The target was a DUF551 domain-containing protein: MDDNGNQWVNVEHRLPESKEGMWSKEVIALTDTGDVFKLSCMGSYWQRTKAFIDSGASKVTHWMPLNYPDD

The starting antibody Fv, numbered sequentially along each chain, was: VH: QVQLVQSGAEVKKPGSSVKVSCKSSGGIFNNYAISWVRQAPGQGLDWMGGIIATVDYTAYAQKFQGRVTISADIFSNTAYMELNSLTSEDTAVYFCARGKITPHGVIMDVWGQGTTVTVSS VL: QSALTQPPAVSGTPGQRVTISCSGSDSSFEGKPVNWYQQFPGTAPKLLIYSNNQRPSVVPDRFSGSKSGTSASLAISGLQSEDEAEYYCAAPHGNVLGAVFGGGTQLTVL

Predicted structure:
Amino acid sequence: MDDNGNQWVNVEHRLPESKEGMWSKEVIALTDTGDVFKLSCMGSYWQRTKAFIDSGASKVTHWMPLNYPDD
Amino acid sequence: QVQLVQSGAEVKKPGSSVKVSCKSSGGIFNNYAISWVRQAPGQGLDWMGGIIATVDYTAYAQKFQGRVTISADIFSNTAYMELNSLTSEDTAVYFCARGKITPHGVIMDVWGQGTTVTVSS
Amino acid sequence: QSALTQPPAVSGTPGQRVTISCSGSDSSFEGKPVNWYQQFPGTAPKLLIYSNNQRPSVVPDRFSGSKSGTSASLAISGLQSEDEAEYYCAAPHGNVLGAVFGGGTQLTVL
């Protein structure tokens, strides 16, 4: 009830908004290895940065917006 | 073993600011947040805010919003907490803590030794 | 102030089992993992139990945690004089980094 800040969003529930064929705004992504990165997605496909690849992560599990929802 | 070492005790006048540092003996930024928690004399623990330095994400408790600034320098493995407009009610021990980030909250598994800040006229 | 309720004090004798309760004020607590911290006078808190019932390897197995519904519990079996300390529960609150602590429970070993 008192949780009024940013929360993790499960990728299986909702993905960052993107137009067809375009990258979403950059978000904070939590991976299956427990690492946190700034990433964008296109539909359900998540950006594969060098840091992401080097971490050994295979997927993003949760995300949150960079800013509080009302910017 | 990772250790967090905080800056020394401070005595401040009302209306001034204090900036406390928290240096990690090892790399603390991947998978981890740095949280700031204070404890007034004879009182419990009060979460102030925290930072995920690698993605420049900060969050603050509503009680401290607008008065506290949390930052980090990844190159020096040091986090900072600055509290402005001090009053006597801000007299407390200020702790930093390393938190393991999970989808279900943060687990504060390593704590600094605490920094006593005394605010008196 | 704290949204988690703990008894202000509990006591026991060496060798006995004591429990410390922690309860949330609303139903959102039911889905939140609880961590427990131990604090000796003049020192920093130390993680004792995380995610309701998980124990760091450095913590003796006589410390255990549980959670059911709106209530979490820390149990200390084989009570020892060195267990005399303040104990805090904590739960996530407000945002992905935020936490709220219980008011603390002073354990006295008689």

Every structure and every effect on binding here was predicted by computer, and none was measured.

Round 1 tried heavy-chain V55->L + heavy-chain Y57->H + light-chain G94->P, which came out far behind in the prediction. V55 had rested against target I28, V36, F37 and K38, and Y57 against target I28 and M64. The backbone of G94 had hydrogen-bonded to target D3, G5 and Q7. Proline restricts the backbone and lacks an amide hydrogen, so it may have upset those bonds, but the variant had no reliable pose to inspect.

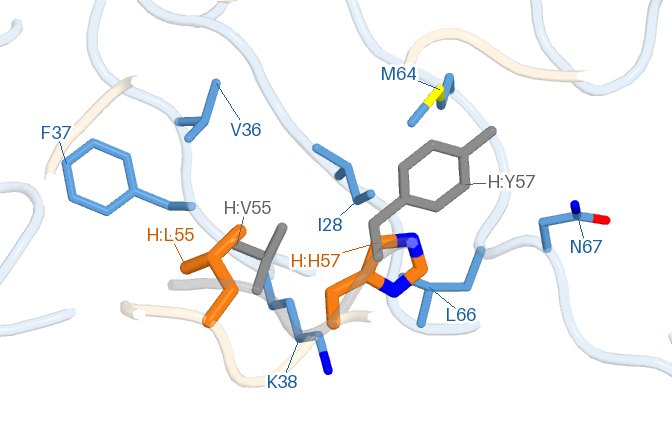
Heavy-chain V55->L + Y57->H near target I28, V36, F37, K38 and M64, with old side chains gray, new ones orange and target residues blue. In every panel, a dashed line is a polar contact in that particular model; some don't hold up in repeat predictions, and the text doesn't count them.

In round 2, heavy-chain I52->L fell far behind the starting design. The isoleucine had only grazed target V36, yet with leucine the antibody could not be placed with confidence. So faint a contact did not explain the loss.

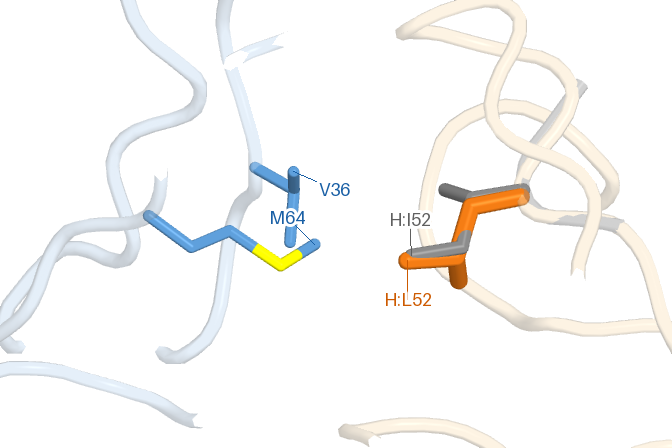
Heavy-chain I52->L laid onto the earlier pose, beside target V36 and M64.

Heavy-chain V55->E, in round 3, also came out far behind. Valine's contacts with target I28, V36, F37 and K38 gave way to an uncertain pose. Despite the nearby lysine, this largely hydrophobic patch was probably a costly place to bury a negative charge.

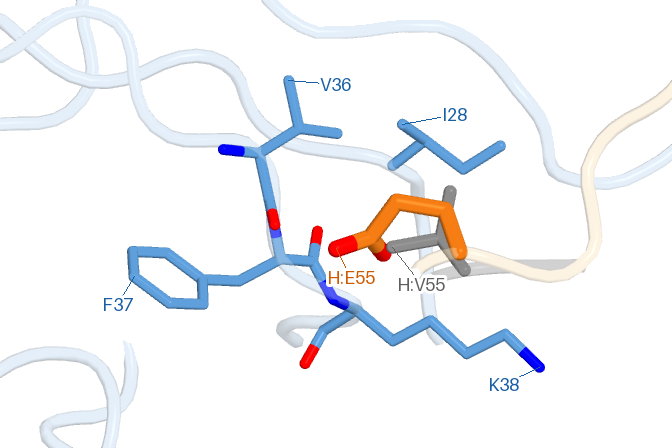
Heavy-chain V55->E laid onto the earlier pose, among target I28, V36, F37 and K38.

Round 4 combined heavy-chain Y57->I + light-chain D26->G + light-chain P92->A, and the prediction put it far behind. Isoleucine still reached target I28 and M64. The light-chain mutations removed marginal contacts with target M1 and D3, and light-chain N95 left target G5. Either the missing aromatic ring or a loosened light chain could have been responsible.

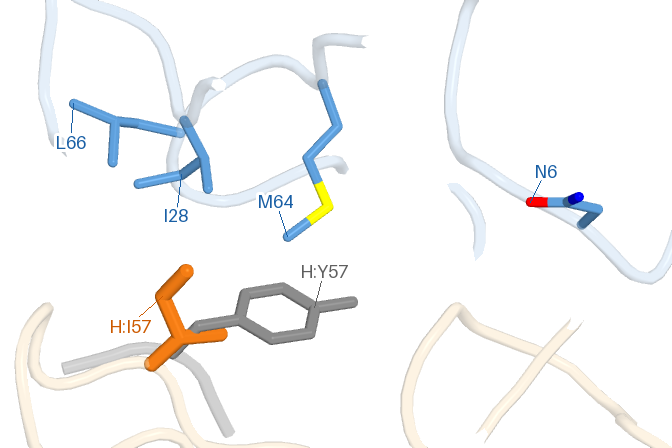
Heavy-chain Y57->I with target N6, I28, M64 and L66.

For round 5, light-chain H93->Y + G94->N + N95->G came out about level. Where histidine had brushed target D3, tyrosine lay along target M1, D2 and D3 and hydrogen-bonded to the D2 backbone. Position 94 kept its bond to target D3 but lost those to G5 and Q7, while position 95 exchanged packing on target G5 for a backbone bond to D3. Gains and losses may have cancelled, and the starting sequence remained the working design.

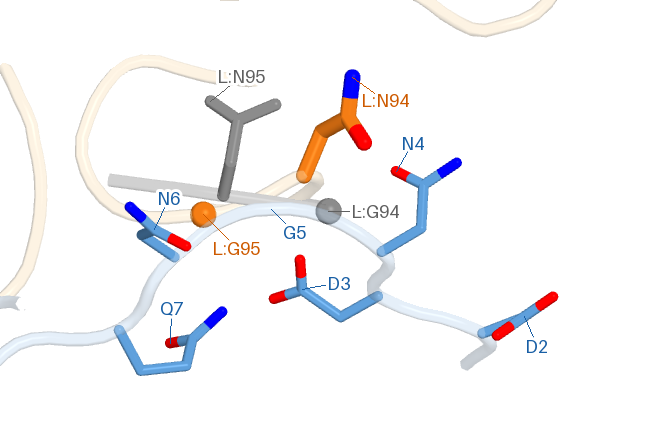
Light-chain G94->N + N95->G beside target D2 through Q7.

Round 6 took light-chain H93->Y alone, and it landed far behind. This time tyrosine found no lasting contact and the pose moved. Light-chain K32 lost its salt bridge to target D3, and light-chain G94 its bonds to target D3 and G5. The tyrosine's earlier fit had apparently depended on the mutations beside it.

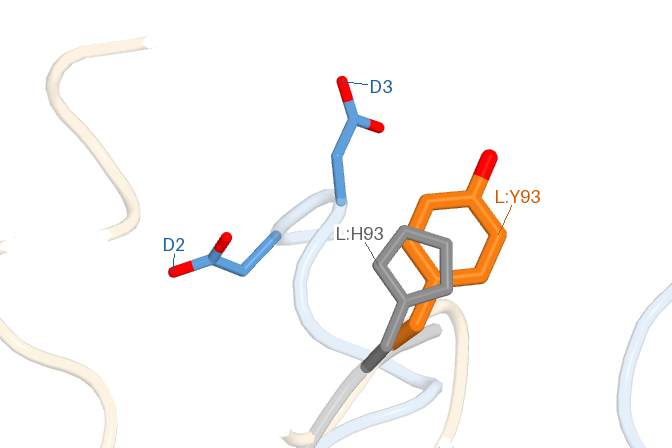
Light-chain H93->Y near target D2 and D3.

With heavy-chain D56->N, round 7 came out ahead in the prediction and became the working design. The aspartate, in CDR-H2, had skimmed target K38, and the neutral asparagine made no steady contact. The visible gain lay in CDR-H1, where heavy-chain N30 now pressed on target D35 and hydrogen-bonded to the backbone of target V36. Removing the charge may have helped indirectly, letting the loops settle against that strand.

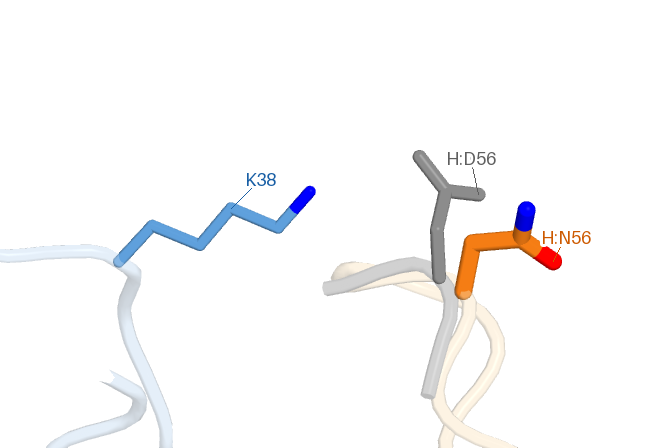
Heavy-chain D56->N beside target K38.

Round 8 brought heavy-chain P103->M + light-chain H93->Y + light-chain V96->N, which finished far behind the new working design. Methionine kept proline's contact with target H62 but traded L30 for W8, and tyrosine found no stable partner. Asparagine still met target Q7, W8 and M64, though its backbone bond moved from target N6 to G5. A polar amide may have suited that tryptophan and methionine poorly, but its effect was not isolated.

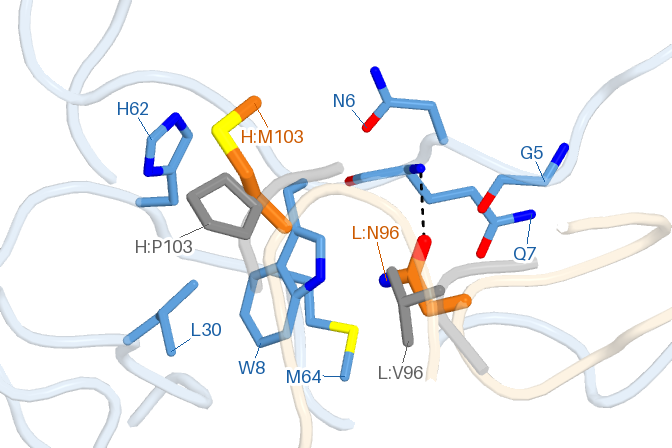
Light-chain V96->N + heavy-chain P103->M with target Q7, W8, L30, H62 and M64.

Light-chain Q54->K left the prediction essentially unchanged in round 9 and was not kept. Neither residue at this CDR-L2 position engaged the target. A hydrogen bond appeared between heavy-chain Y57 and target N6, without evident benefit.

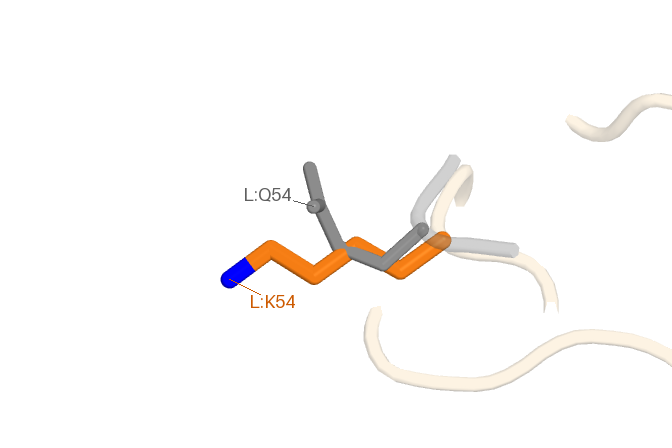
Light-chain Q54->K, with no target residue near enough to draw.

Round 10, heavy-chain Y57->T + heavy-chain I101->V + light-chain G94->N, came out far behind. Y57 had covered target I28 and M64, I101 had leaned on target V36, and G94 had bonded to target D3. Smaller side chains plausibly left the hydrophobic surface underfilled, although no dependable pose emerged to show it.

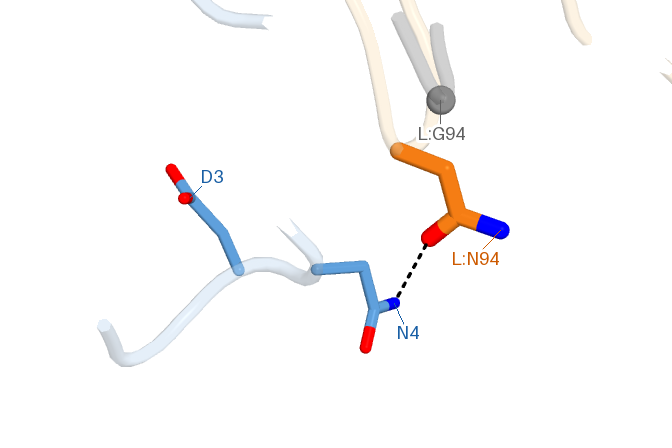
Light-chain G94->N near target D3 and N4.

In round 11, heavy-chain N30->S + heavy-chain T58->A + light-chain S28->N moved ahead, and all three mutations joined the working design. Serine kept the backbone pairing with target V36 and hydrogen-bonded to target D35, where asparagine had only packed. A small hydroxyl is a natural partner for a carboxylate. Position 58 gave up a faint contact with target D71, position 28 shifted its light touch from target M1 to D2 and D3, and heavy-chain T102 lost a bond to target W8. This round alone could not apportion the credit.

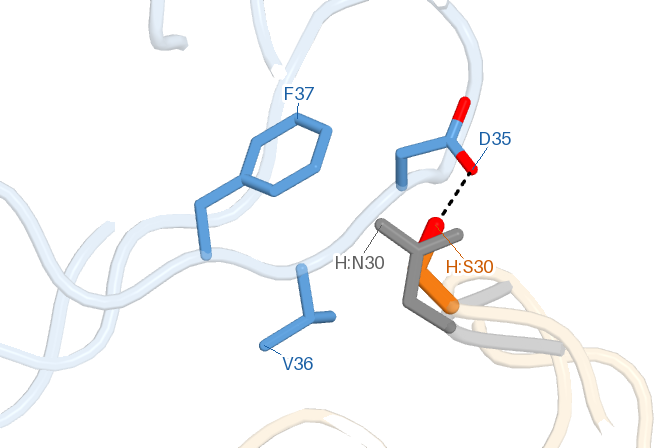
Heavy-chain N30->S with target D35, V36 and F37.

Heavy-chain T54->N + heavy-chain Y57->N + light-chain V96->F put round 12 far behind. N54 gained a bond to the target V36 backbone, and F96 still lay against target W8 and M64. However, N57 retained only target I28, losing N6 and M64, and heavy-chain S30 and N31 let go of the target strand. Those losses probably outweighed the new bond.

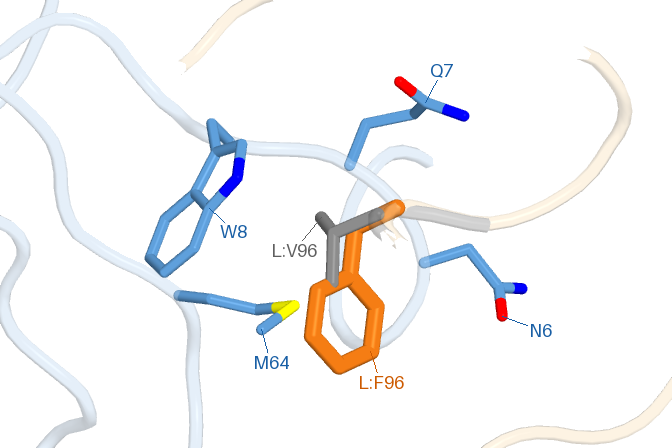
Light-chain V96->F among target N6, Q7, W8 and M64.

Round 13 tested heavy-chain I52->T + heavy-chain Y57->N + light-chain G94->D and trailed far behind in the prediction. I52 had by now been packed against target V36, and Y57 against target I28 and M64. Both became small and polar, while position 94 acquired a negative charge where glycine had bonded to target D3. Any of these could have hurt, and the pose was too uncertain to say which.

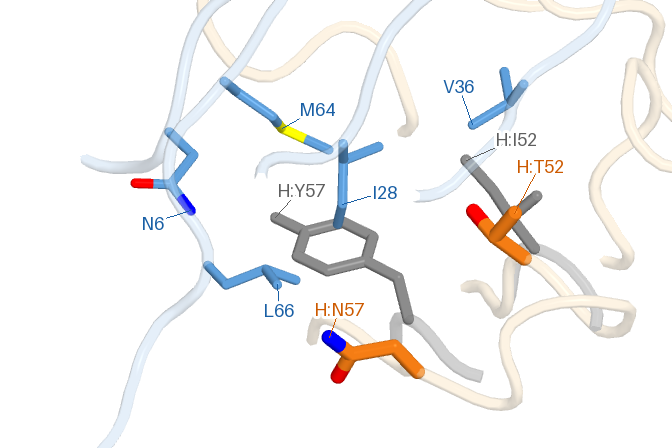
Heavy-chain Y57->N + I52->T laid onto the earlier pose, near target N6, I28, V36 and M64.

On its own in round 14, heavy-chain V55->L came out far behind. Leucine preserved valine's contacts with target V36, F37 and K38 and added I28. Across the interface, though, light-chain G94 lost its bonds to target D3, N4 and G5. The longer side chain may have nudged the antibody off that loop, so richer local packing did not mean a better overall fit.

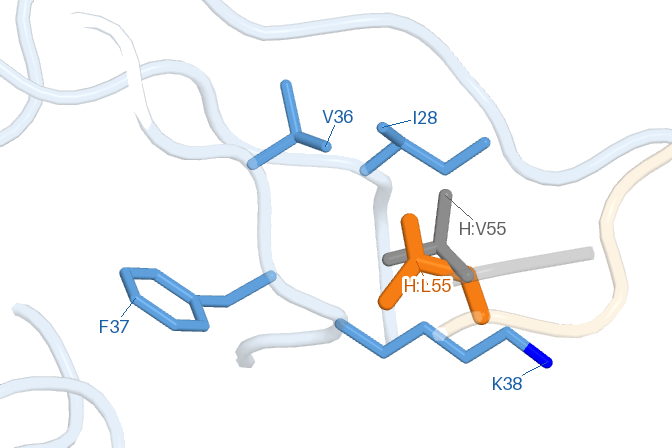
Heavy-chain V55->L among target I28, V36, F37 and K38.

The prediction placed round 15, heavy-chain I101->K, far behind as well. Lysine still touched target V36, but heavy-chain S30 lost its bonds to target D35 and V36. A long, charged side chain on this hydrophobic spot seemed to disturb the neighboring strand pairing.

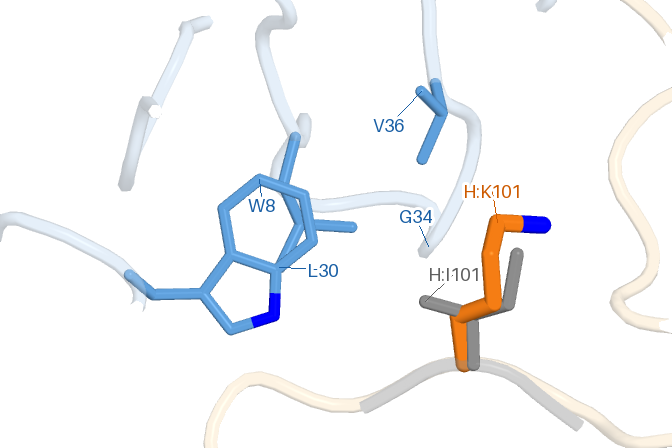
Heavy-chain I101->K with target W8, L30, G34 and V36.

Round 16 made the reversion heavy-chain S30->N, which came out behind. Asparagine kept the backbone pairing with target V36 and rested on target D35 and F37, but the hydrogen bond to D35 disappeared, as did the one between light-chain G94 and target N4. This single mutation supported a contribution from serine in round 11.

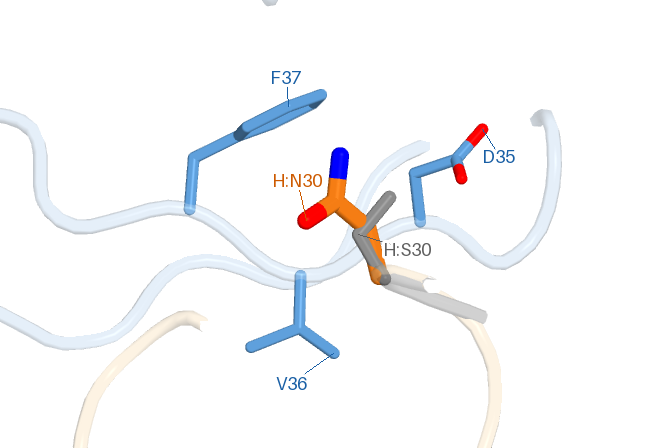
Heavy-chain S30->N beside target D35, V36 and F37.

The best design overall was therefore that of round 11, carrying heavy-chain N30->S + D56->N + T58->A and light-chain S28->N. It came out ahead of the start, with a confidently predicted interface.

Its sequence was: VH: QVQLVQSGAEVKKPGSSVKVSCKSSGGIFSNYAISWVRQAPGQGLDWMGGIIATVNYAAYAQKFQGRVTISADIFSNTAYMELNSLTSEDTAVYFCARGKITPHGVIMDVWGQGTTVTVSS VL: QSALTQPPAVSGTPGQRVTISCSGSDSNFEGKPVNWYQQFPGTAPKLLIYSNNQRPSVVPDRFSGSKSGTSASLAISGLQSEDEAEYYCAAPHGNVLGAVFGGGTQLTVL

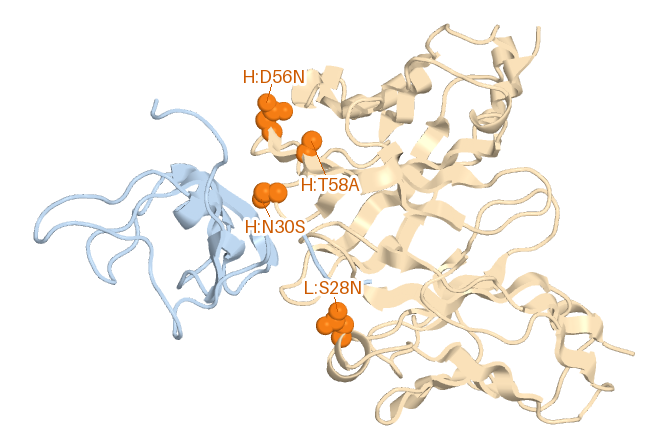
The final complex, with the target pale blue, the binder pale orange and side chains that differ from the start as orange spheres.

On the target's strands, the predictions favored closely fitted hydrophobic side chains: heavy-chain I52, V55 and I101 around target V36, Y57 over target I28 and M64, and P103 against target L30 and H62. Single mutations supported the first three, whereas Y57 and P103 were only changed in combinations. Beside that patch, the predictions preferred serine at heavy-chain 30, joining heavy-chain N31 at target D35, and neutral asparagine over aspartate at heavy-chain 56.

At the target's N-terminal loop, the favored design paired a positive light-chain K32 with target D3, made backbone hydrogen bonds through light-chain G94 and V96, and set that valine against target W8 and M64. The predictions argued against glutamate at heavy-chain 55, lysine at heavy-chain 101, even leucine at heavy-chain 52 or 55, and an unaccompanied tyrosine at light-chain 93. Above all, they favored holding the strands and the loop at once over adding a contact on one at the expense of the other.